User: What is the target, and where does the binder sit?

Target: MAIAALVLQGGENFQEMVKVKGDLACSSDFVNANTTGPVGTLPSGTPVFFVTITNICPSNCRISNLYLKCESFTSEIPISPNVFRRVGPNDCLVNDGLPIGIGNVVTFEYAHPHIFNLSVLSLRCLS

Starting binder: NDEEEEFFNKLKIAVPIAVTDLYTSVKQELMSADPKEEKDLEKKEKKVLKLLEELKEDVDIEKLIEIIAKAVALDPDVAEEVAEALQ

Folding the sequences together gives this model.
Amino acid sequence: MAIAALVLQGGENFQEMVKVKGDLACSSDFVNANTTGPVGTLPSGTPVFFVTITNICPSNCRISNLYLKCESFTSEIPISPNVFRRVGPNDCLVNDGLPIGIGNVVTFEYAHPHIFNLSVLSLRCLS
Amino acid sequence: NDEEEEFFNKLKIAVPIAVTDLYTSVKQELMSADPKEEKDLEKKEKKVLKLLEELKEDVDIEKLIEIIAKAVALDPDVAEEVAEALQ
Repeated sequence: MAIAALVLQGGENFQEMVKVKGDLACSSDFVNANTTGPVGTLPSGTPVFFVTITNICPSNCRISNLYLKCESFTSEIPISPNVFRRVGPNDCLVNDGLPIGIGNVVTFEYAHPHIFNLSVLSLRCLS
Repeated sequence: NDEEEEFFNKLKIAVPIAVTDLYTSVKQELMSADPKEEKDLEKKEKKVLKLLEELKEDVDIEKLIEIIAKAVALDPDVAEEVAEALQ
């Protein structure tokens, strides 16, 4: 009760947090999606980029059904579909939608002439 | 207790980030490495990749400390990065 009241008061000052029923303010900020590179080059000349997706939830929540905005993602090298795959025009599924525990890392590499700016599209927070 | 769990959660976040930074740094060094540096960097890359693979699954505190120790042995800057994240 007291913690919930404090969250509501804070929300009035910064109306950017939406409290989700059953979750502790599930937020895209609980996912760190980082792309680094180039970390290599294919014989074709295509650069290779390294992607890290980490659950950084401060309240020890698990994250499932994680989708990223991925533009028209494609890769010259294959990526395991269970790790990362495109499911729509700007919609990529991470870890086959399965829960990612706090601090757990999903990693993969892709090869494409240009970097993709991957950001969270949607997620679900599980306790 | 709550303080131990909070510390553990901070480590669970800080360590994967630090190990990832180390891995990408090594990969980028390899792209510009001289032949005499290349073999040592490849060994370092493989060791760091193994640490990342271990972090793909839930780890207890003992394993997390072991991973930190191994990462620091490969690059002492990891200790500073983790320490800053804990502040």

Expert: The target is TPD1 protein homolog 1-like from Prosopis, possibly a single domain of it. The 87-residue helical minibinder lies across target strands carrying Phe50, Thr52, Val105 and Glu109, and reaches loops carrying Pro38, Ile56 and Ile102. All structures and binding outcomes here are computed predictions, not measurements.

User: The first round is Y23R. In helix 1, the binder's Tyr23 rests on target Phe50. What happens?

Expert: The calculation strongly disfavors it, and no reliable pose emerges. A flexible, charged arginine probably cannot replace one aromatic ring lying against another.

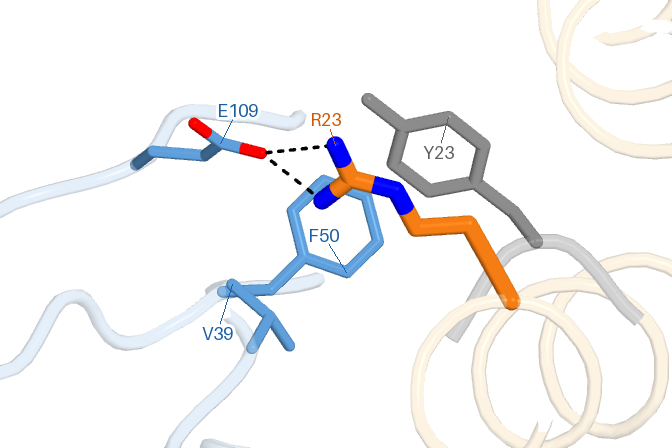
Y23R near target Val39, Phe50 and Glu109, with the old side chain gray, the new one orange and target residues blue. Dashes in these pictures mark polar contacts in a single prediction; some don't hold up in repeat predictions, and the text doesn't count them.

User: What about M31V? Met31, further along helix 1, covers target Pro38, Val39 and Gly40.

Expert: The calculation is indifferent, so the baseline stays. The shorter valine reaches only Val39, suggesting the other contacts are dispensable.

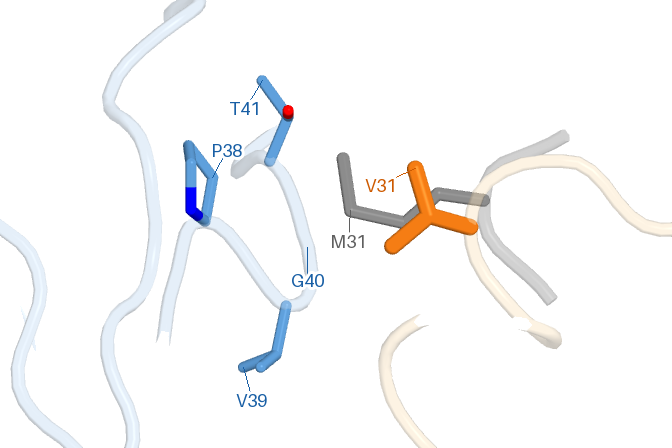
M31V beside target Pro38, Val39 and Gly40.

User: And Y23R+D58T? Tyr23 touches target Phe50, while the binder's loop residue Asp58 hydrogen-bonds to target Asn104.

Expert: The pair is heavily disfavored, with no dependable pose. Y23R does that alone, so this says little about Thr58.

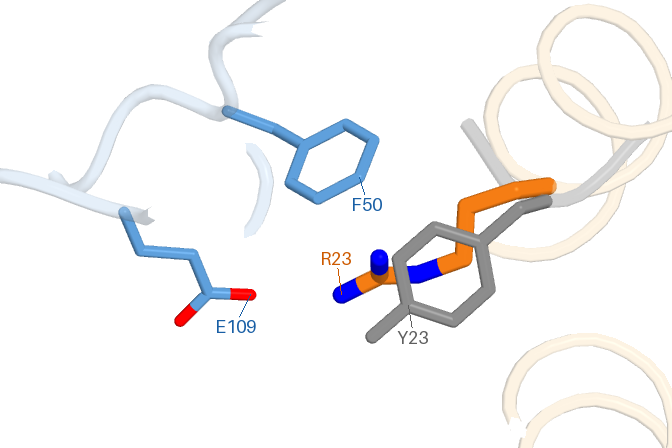
Y23R overlaid on the earlier design's pose, near target Phe50 and Glu109.

User: How does D58G fare, removing the side chain that bonds to target Asn104?

Expert: It is neither favored nor disfavored, and is not kept. Glycine only grazes Asn104, and nearby contacts with target Ile102 thin out. New hydrogen bonds from helix 1 to target Thr36 and Glu109 may compensate.

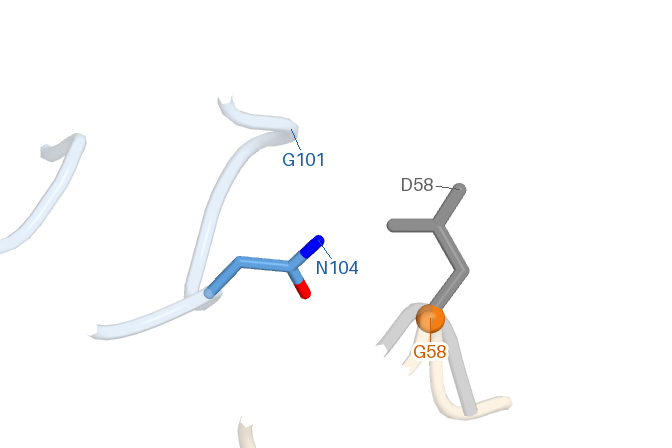
D58G near target Gly101 and Asn104.

User: Next is I17H. Ile17, in helix 1, just brushes target Ile56.

Expert: The prediction hardly moves, and the baseline stands. The pose shifts, but histidine finds no lasting partner, so one marginal residue seems to replace another.

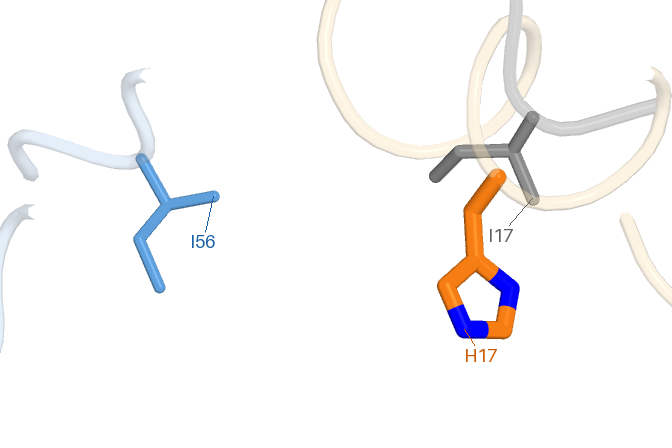
I17H near target Ile56.

User: And I17F, at that same lightly touching position?

Expert: This replacement is strongly favored by the calculation and becomes the baseline. Phe17 lies against target Asn32, Thr54 and Ile56, its large nonpolar ring probably covering surface that isoleucine leaves open. The pose shifts, adding hydrogen bonds from binder Tyr23 to target Glu109 and from binder Gln28 to the backbone of target Pro38.

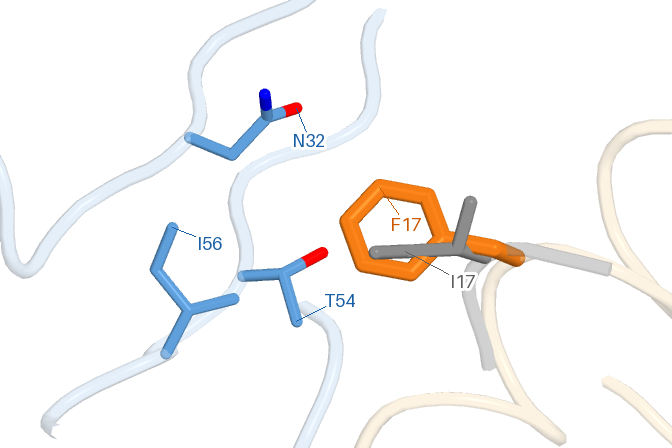
I17F with target Asn32, Thr54 and Ile56.

User: What of Y23F? Tyr23 now both touches target Phe50 and bonds to Glu109.

Expert: The calculation disfavors it by a wide margin. The ring still meets Phe50, but the hydroxyl bond is gone, the pose moves, and binder Phe17 loses target Thr54. The hydroxyl may help position the helix.

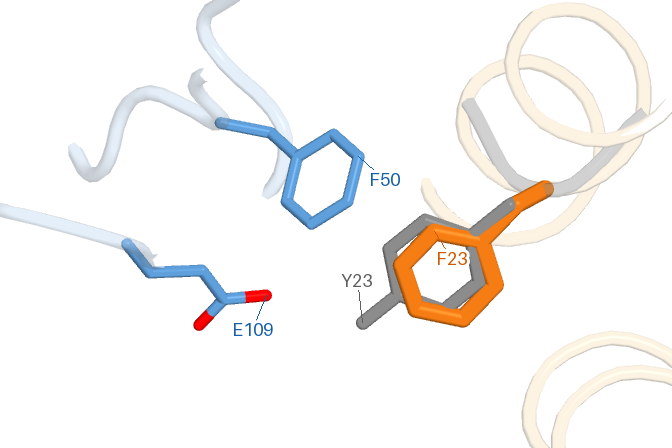
Y23F with target Phe50 and Glu109.

User: Then K27R. Lys27, in helix 1, currently leans on target Val39.

Expert: It is favored, and joins the baseline. In a shifted pose, Arg27 keeps that contact, hydrogen-bonds to the Val39 backbone and forms a salt bridge with target Glu109. Its broad guanidinium group can plausibly serve both partners at once.

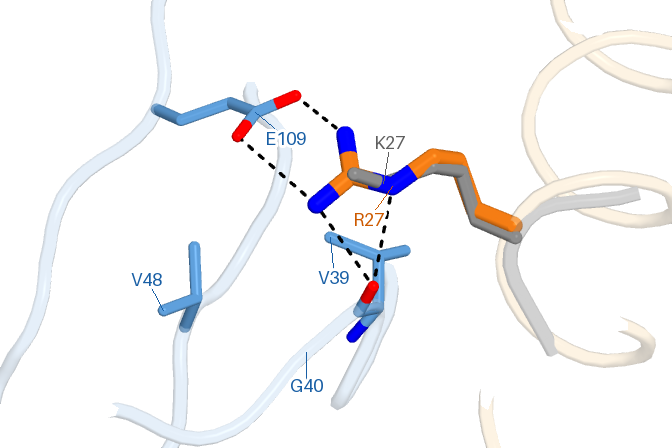
K27R among target Val39, Val48 and Glu109.

User: What does F17I do, given that Phe17 covers target Asn32, Thr54 and Ile56?

Expert: The reversal is disfavored by the calculation. Isoleucine holds no stable contact, and hydrogen bonds to target Thr36 and Glu109 disappear. Being nonpolar is apparently insufficient without the ring's reach.

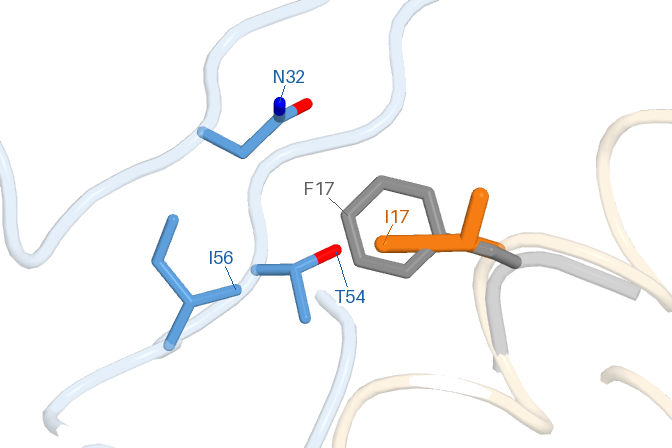
F17I near target Asn32, Thr54 and Ile56.

User: Consider Y23H+M31L. Tyr23 engages target Phe50 and Glu109, and Met31 covers target Pro38 through Gly40.

Expert: Together they are sharply disfavored, leaving no trustworthy pose. His23 is the likelier cause, given how sensitive that position is, but neither replacement is tested alone.

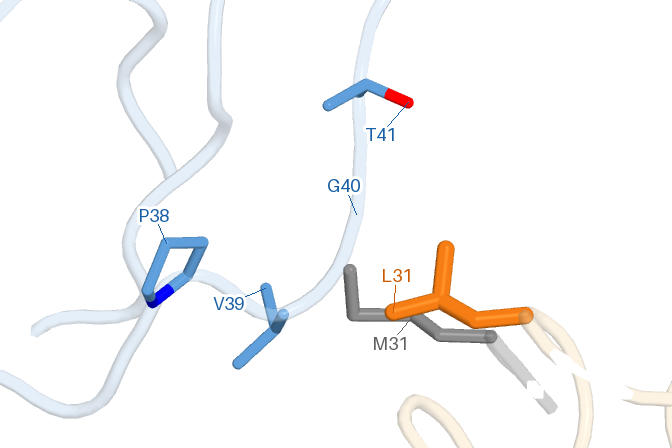
M31L near target Pro38, Val39 and Gly40.

User: How about K56M? The binder's Lys56, in helix 2, now only skims target Asn104, Val105 and Thr107.

Expert: The calculation disfavors it. Methionine settles against Thr107, but hydrogen bonds to target Thr36 and Glu109 are lost, as is a salt bridge between binder Asp58 and target Arg62. A nonpolar side chain may suit this partly polar edge poorly.

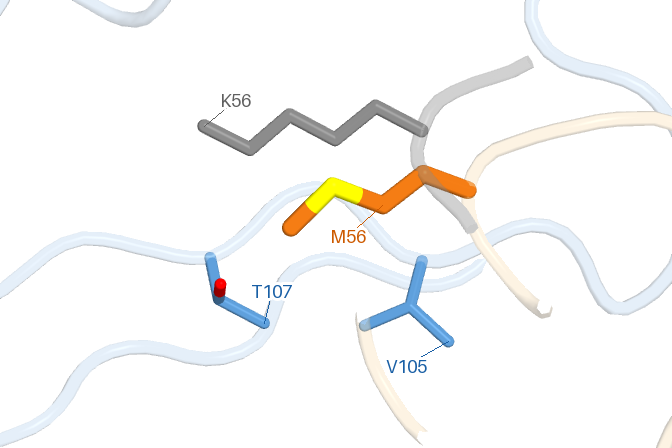
K56M beside target Val105 and Thr107.

User: And F17E, replacing the ring that lies on target Asn32, Thr54 and Ile56?

Expert: That is disfavored, so Phe17 stays. Glutamate makes no persistent contact, probably because a carboxylate prefers water to this uncharged patch.

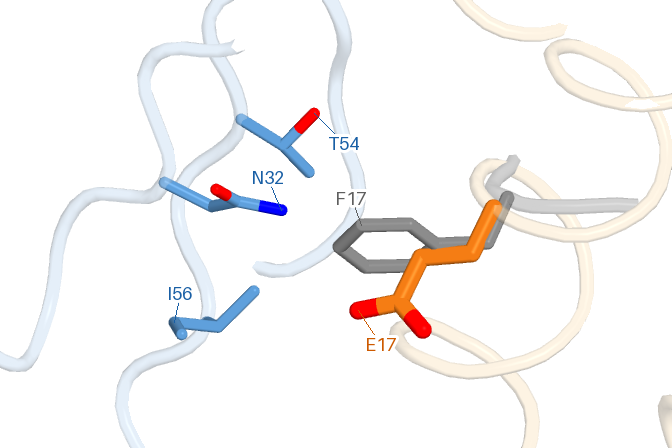
F17E near target Asn32, Thr54 and Ile56.

User: What about K56Q, where lysine lightly touches target Asn104, Val105 and Thr107?

Expert: It comes out level with the baseline and is not adopted. Glutamine hydrogen-bonds to Thr107, perhaps offsetting lost bonds to target Thr36 and Glu109. Since the Tyr23 bond to Glu109 goes here without penalty, its loss cannot fully explain Y23F.

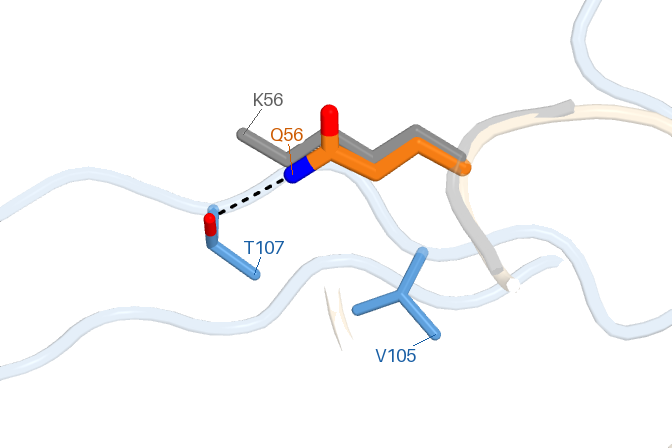
K56Q beside target Val105 and Thr107.

User: Next is T20S. Thr20, in helix 1, sits against target Thr52.

Expert: The calculation shows no real preference, so threonine remains. Serine makes only glancing contact with target Phe50 and Thr52, suggesting the methyl group contributes little.

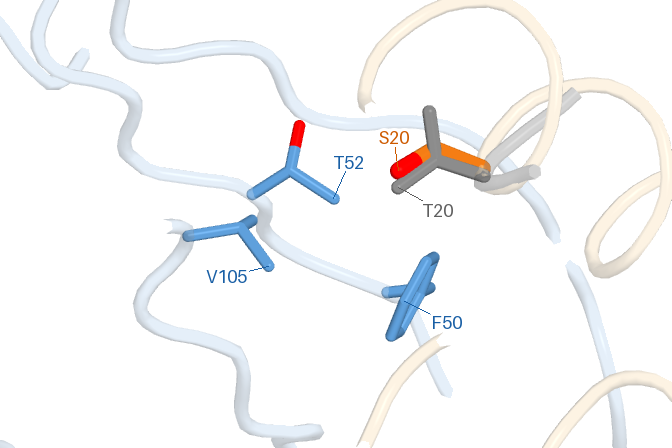
T20S near target Phe50, Thr52 and Val105.

User: And L52D+K56R, both in helix 2? Leu52 grazes target Phe50 and Val105, and Lys56 grazes target Asn104, Val105 and Thr107.

Expert: This combination is strongly disfavored and yields no credible pose. Placing aspartate beside nonpolar residues could be costly, though this round cannot separate the two replacements.

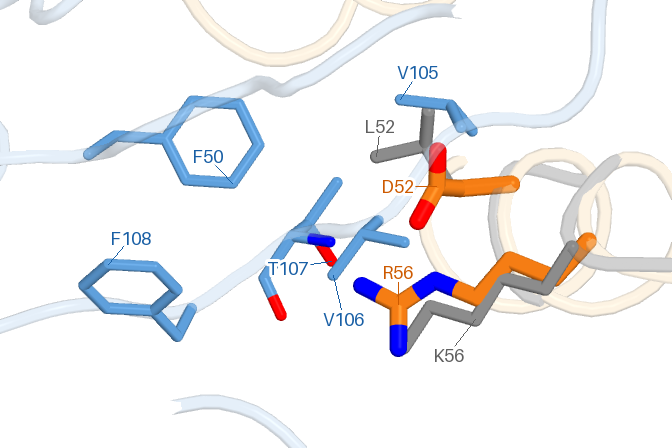
L52D+K56R overlaid on the earlier design's pose, near target Phe50, Val105 and Thr107.

User: What does K56R do alone, replacing that loosely touching lysine?

Expert: The calculation favors it, and it enters the baseline, which points to Asp52 as the previous round's problem. Arg56 only brushes target Asn104 and Val105, while binder Pro16 regains contact with Val105. These contacts do not clearly explain the gain.

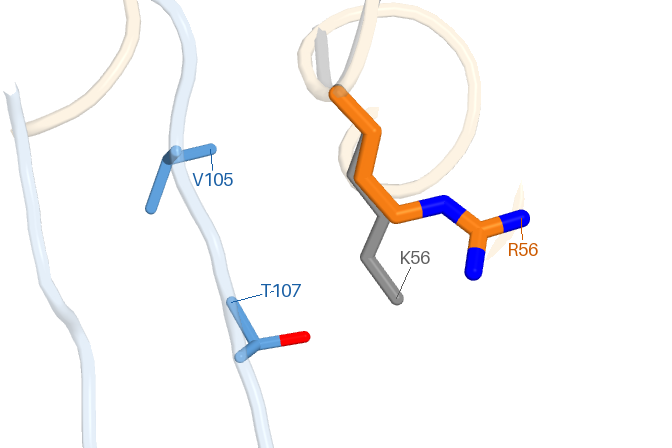
K56R near target Val105 and Thr107.

User: How does E57Y+I61M fare? The binder's loop residue Glu57 is in faint contact with target Asn104, and Ile61, in helix 3, has no regular target partner.

Expert: The pair is favored and carried forward. Tyr57 bonds to Asn104 through its backbone, Met61 still has no steady partner, and binder Leu52 returns to target Phe50. A backbone bond needs no tyrosine, so the effect may be indirect, and neither replacement can be credited alone.

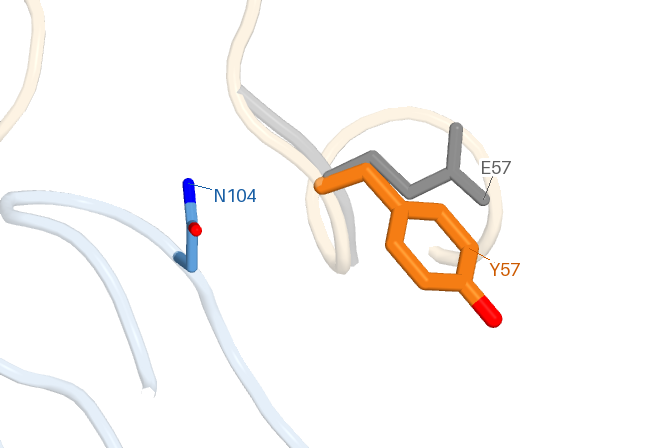
E57Y beside target Asn104.

User: Which design is best overall?

Expert: The one carrying I17F+K27R+K56R+E57Y+I61M. The calculation strongly favors it over the start and models its interface with confidence. In this complex, binder Arg56 also hydrogen-bonds to target Asn95.

Final binder: NDEEEEFFNKLKIAVPFAVTDLYTSVRQELMSADPKEEKDLEKKEKKVLKLLEELRYDVDMEKLIEIIAKAVALDPDVAEEVAEALQ

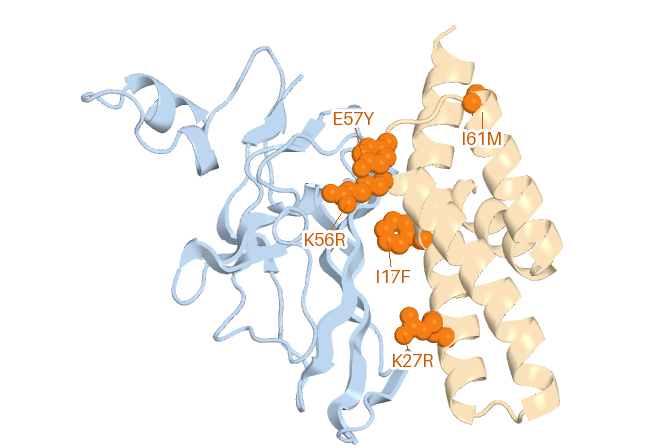
The whole final complex, with the target pale blue, the binder pale orange and side chains that differ from the start as orange spheres.

User: What does this target want from a binder?

Expert: The predictions favor an interface carried mainly by helix 1. That means a large nonpolar ring at binder position 17 over target Asn32, Thr54 and Ile56, tyrosine at 23 against target Phe50 and Glu109, and arginine at 27 linking target Val39 and Glu109. Binder Ile13 and Pro16 add contacts around target Ile102 and Val105, though neither is varied.

Around helix 2, they favor keeping leucine at 52 near target Phe50, arginine at 56, and Tyr57 together with Met61. Binder Leu55 pairs backbone to backbone with target Val105, and Asp58 engages target Arg62 and Asn104. Positions 20, 31 and 58 tolerate the smaller residues tried singly.

The predictions argue against giving up Tyr23, even for phenylalanine, and against isoleucine or glutamate at 17, methionine at 56 and, by inference, aspartate at 52.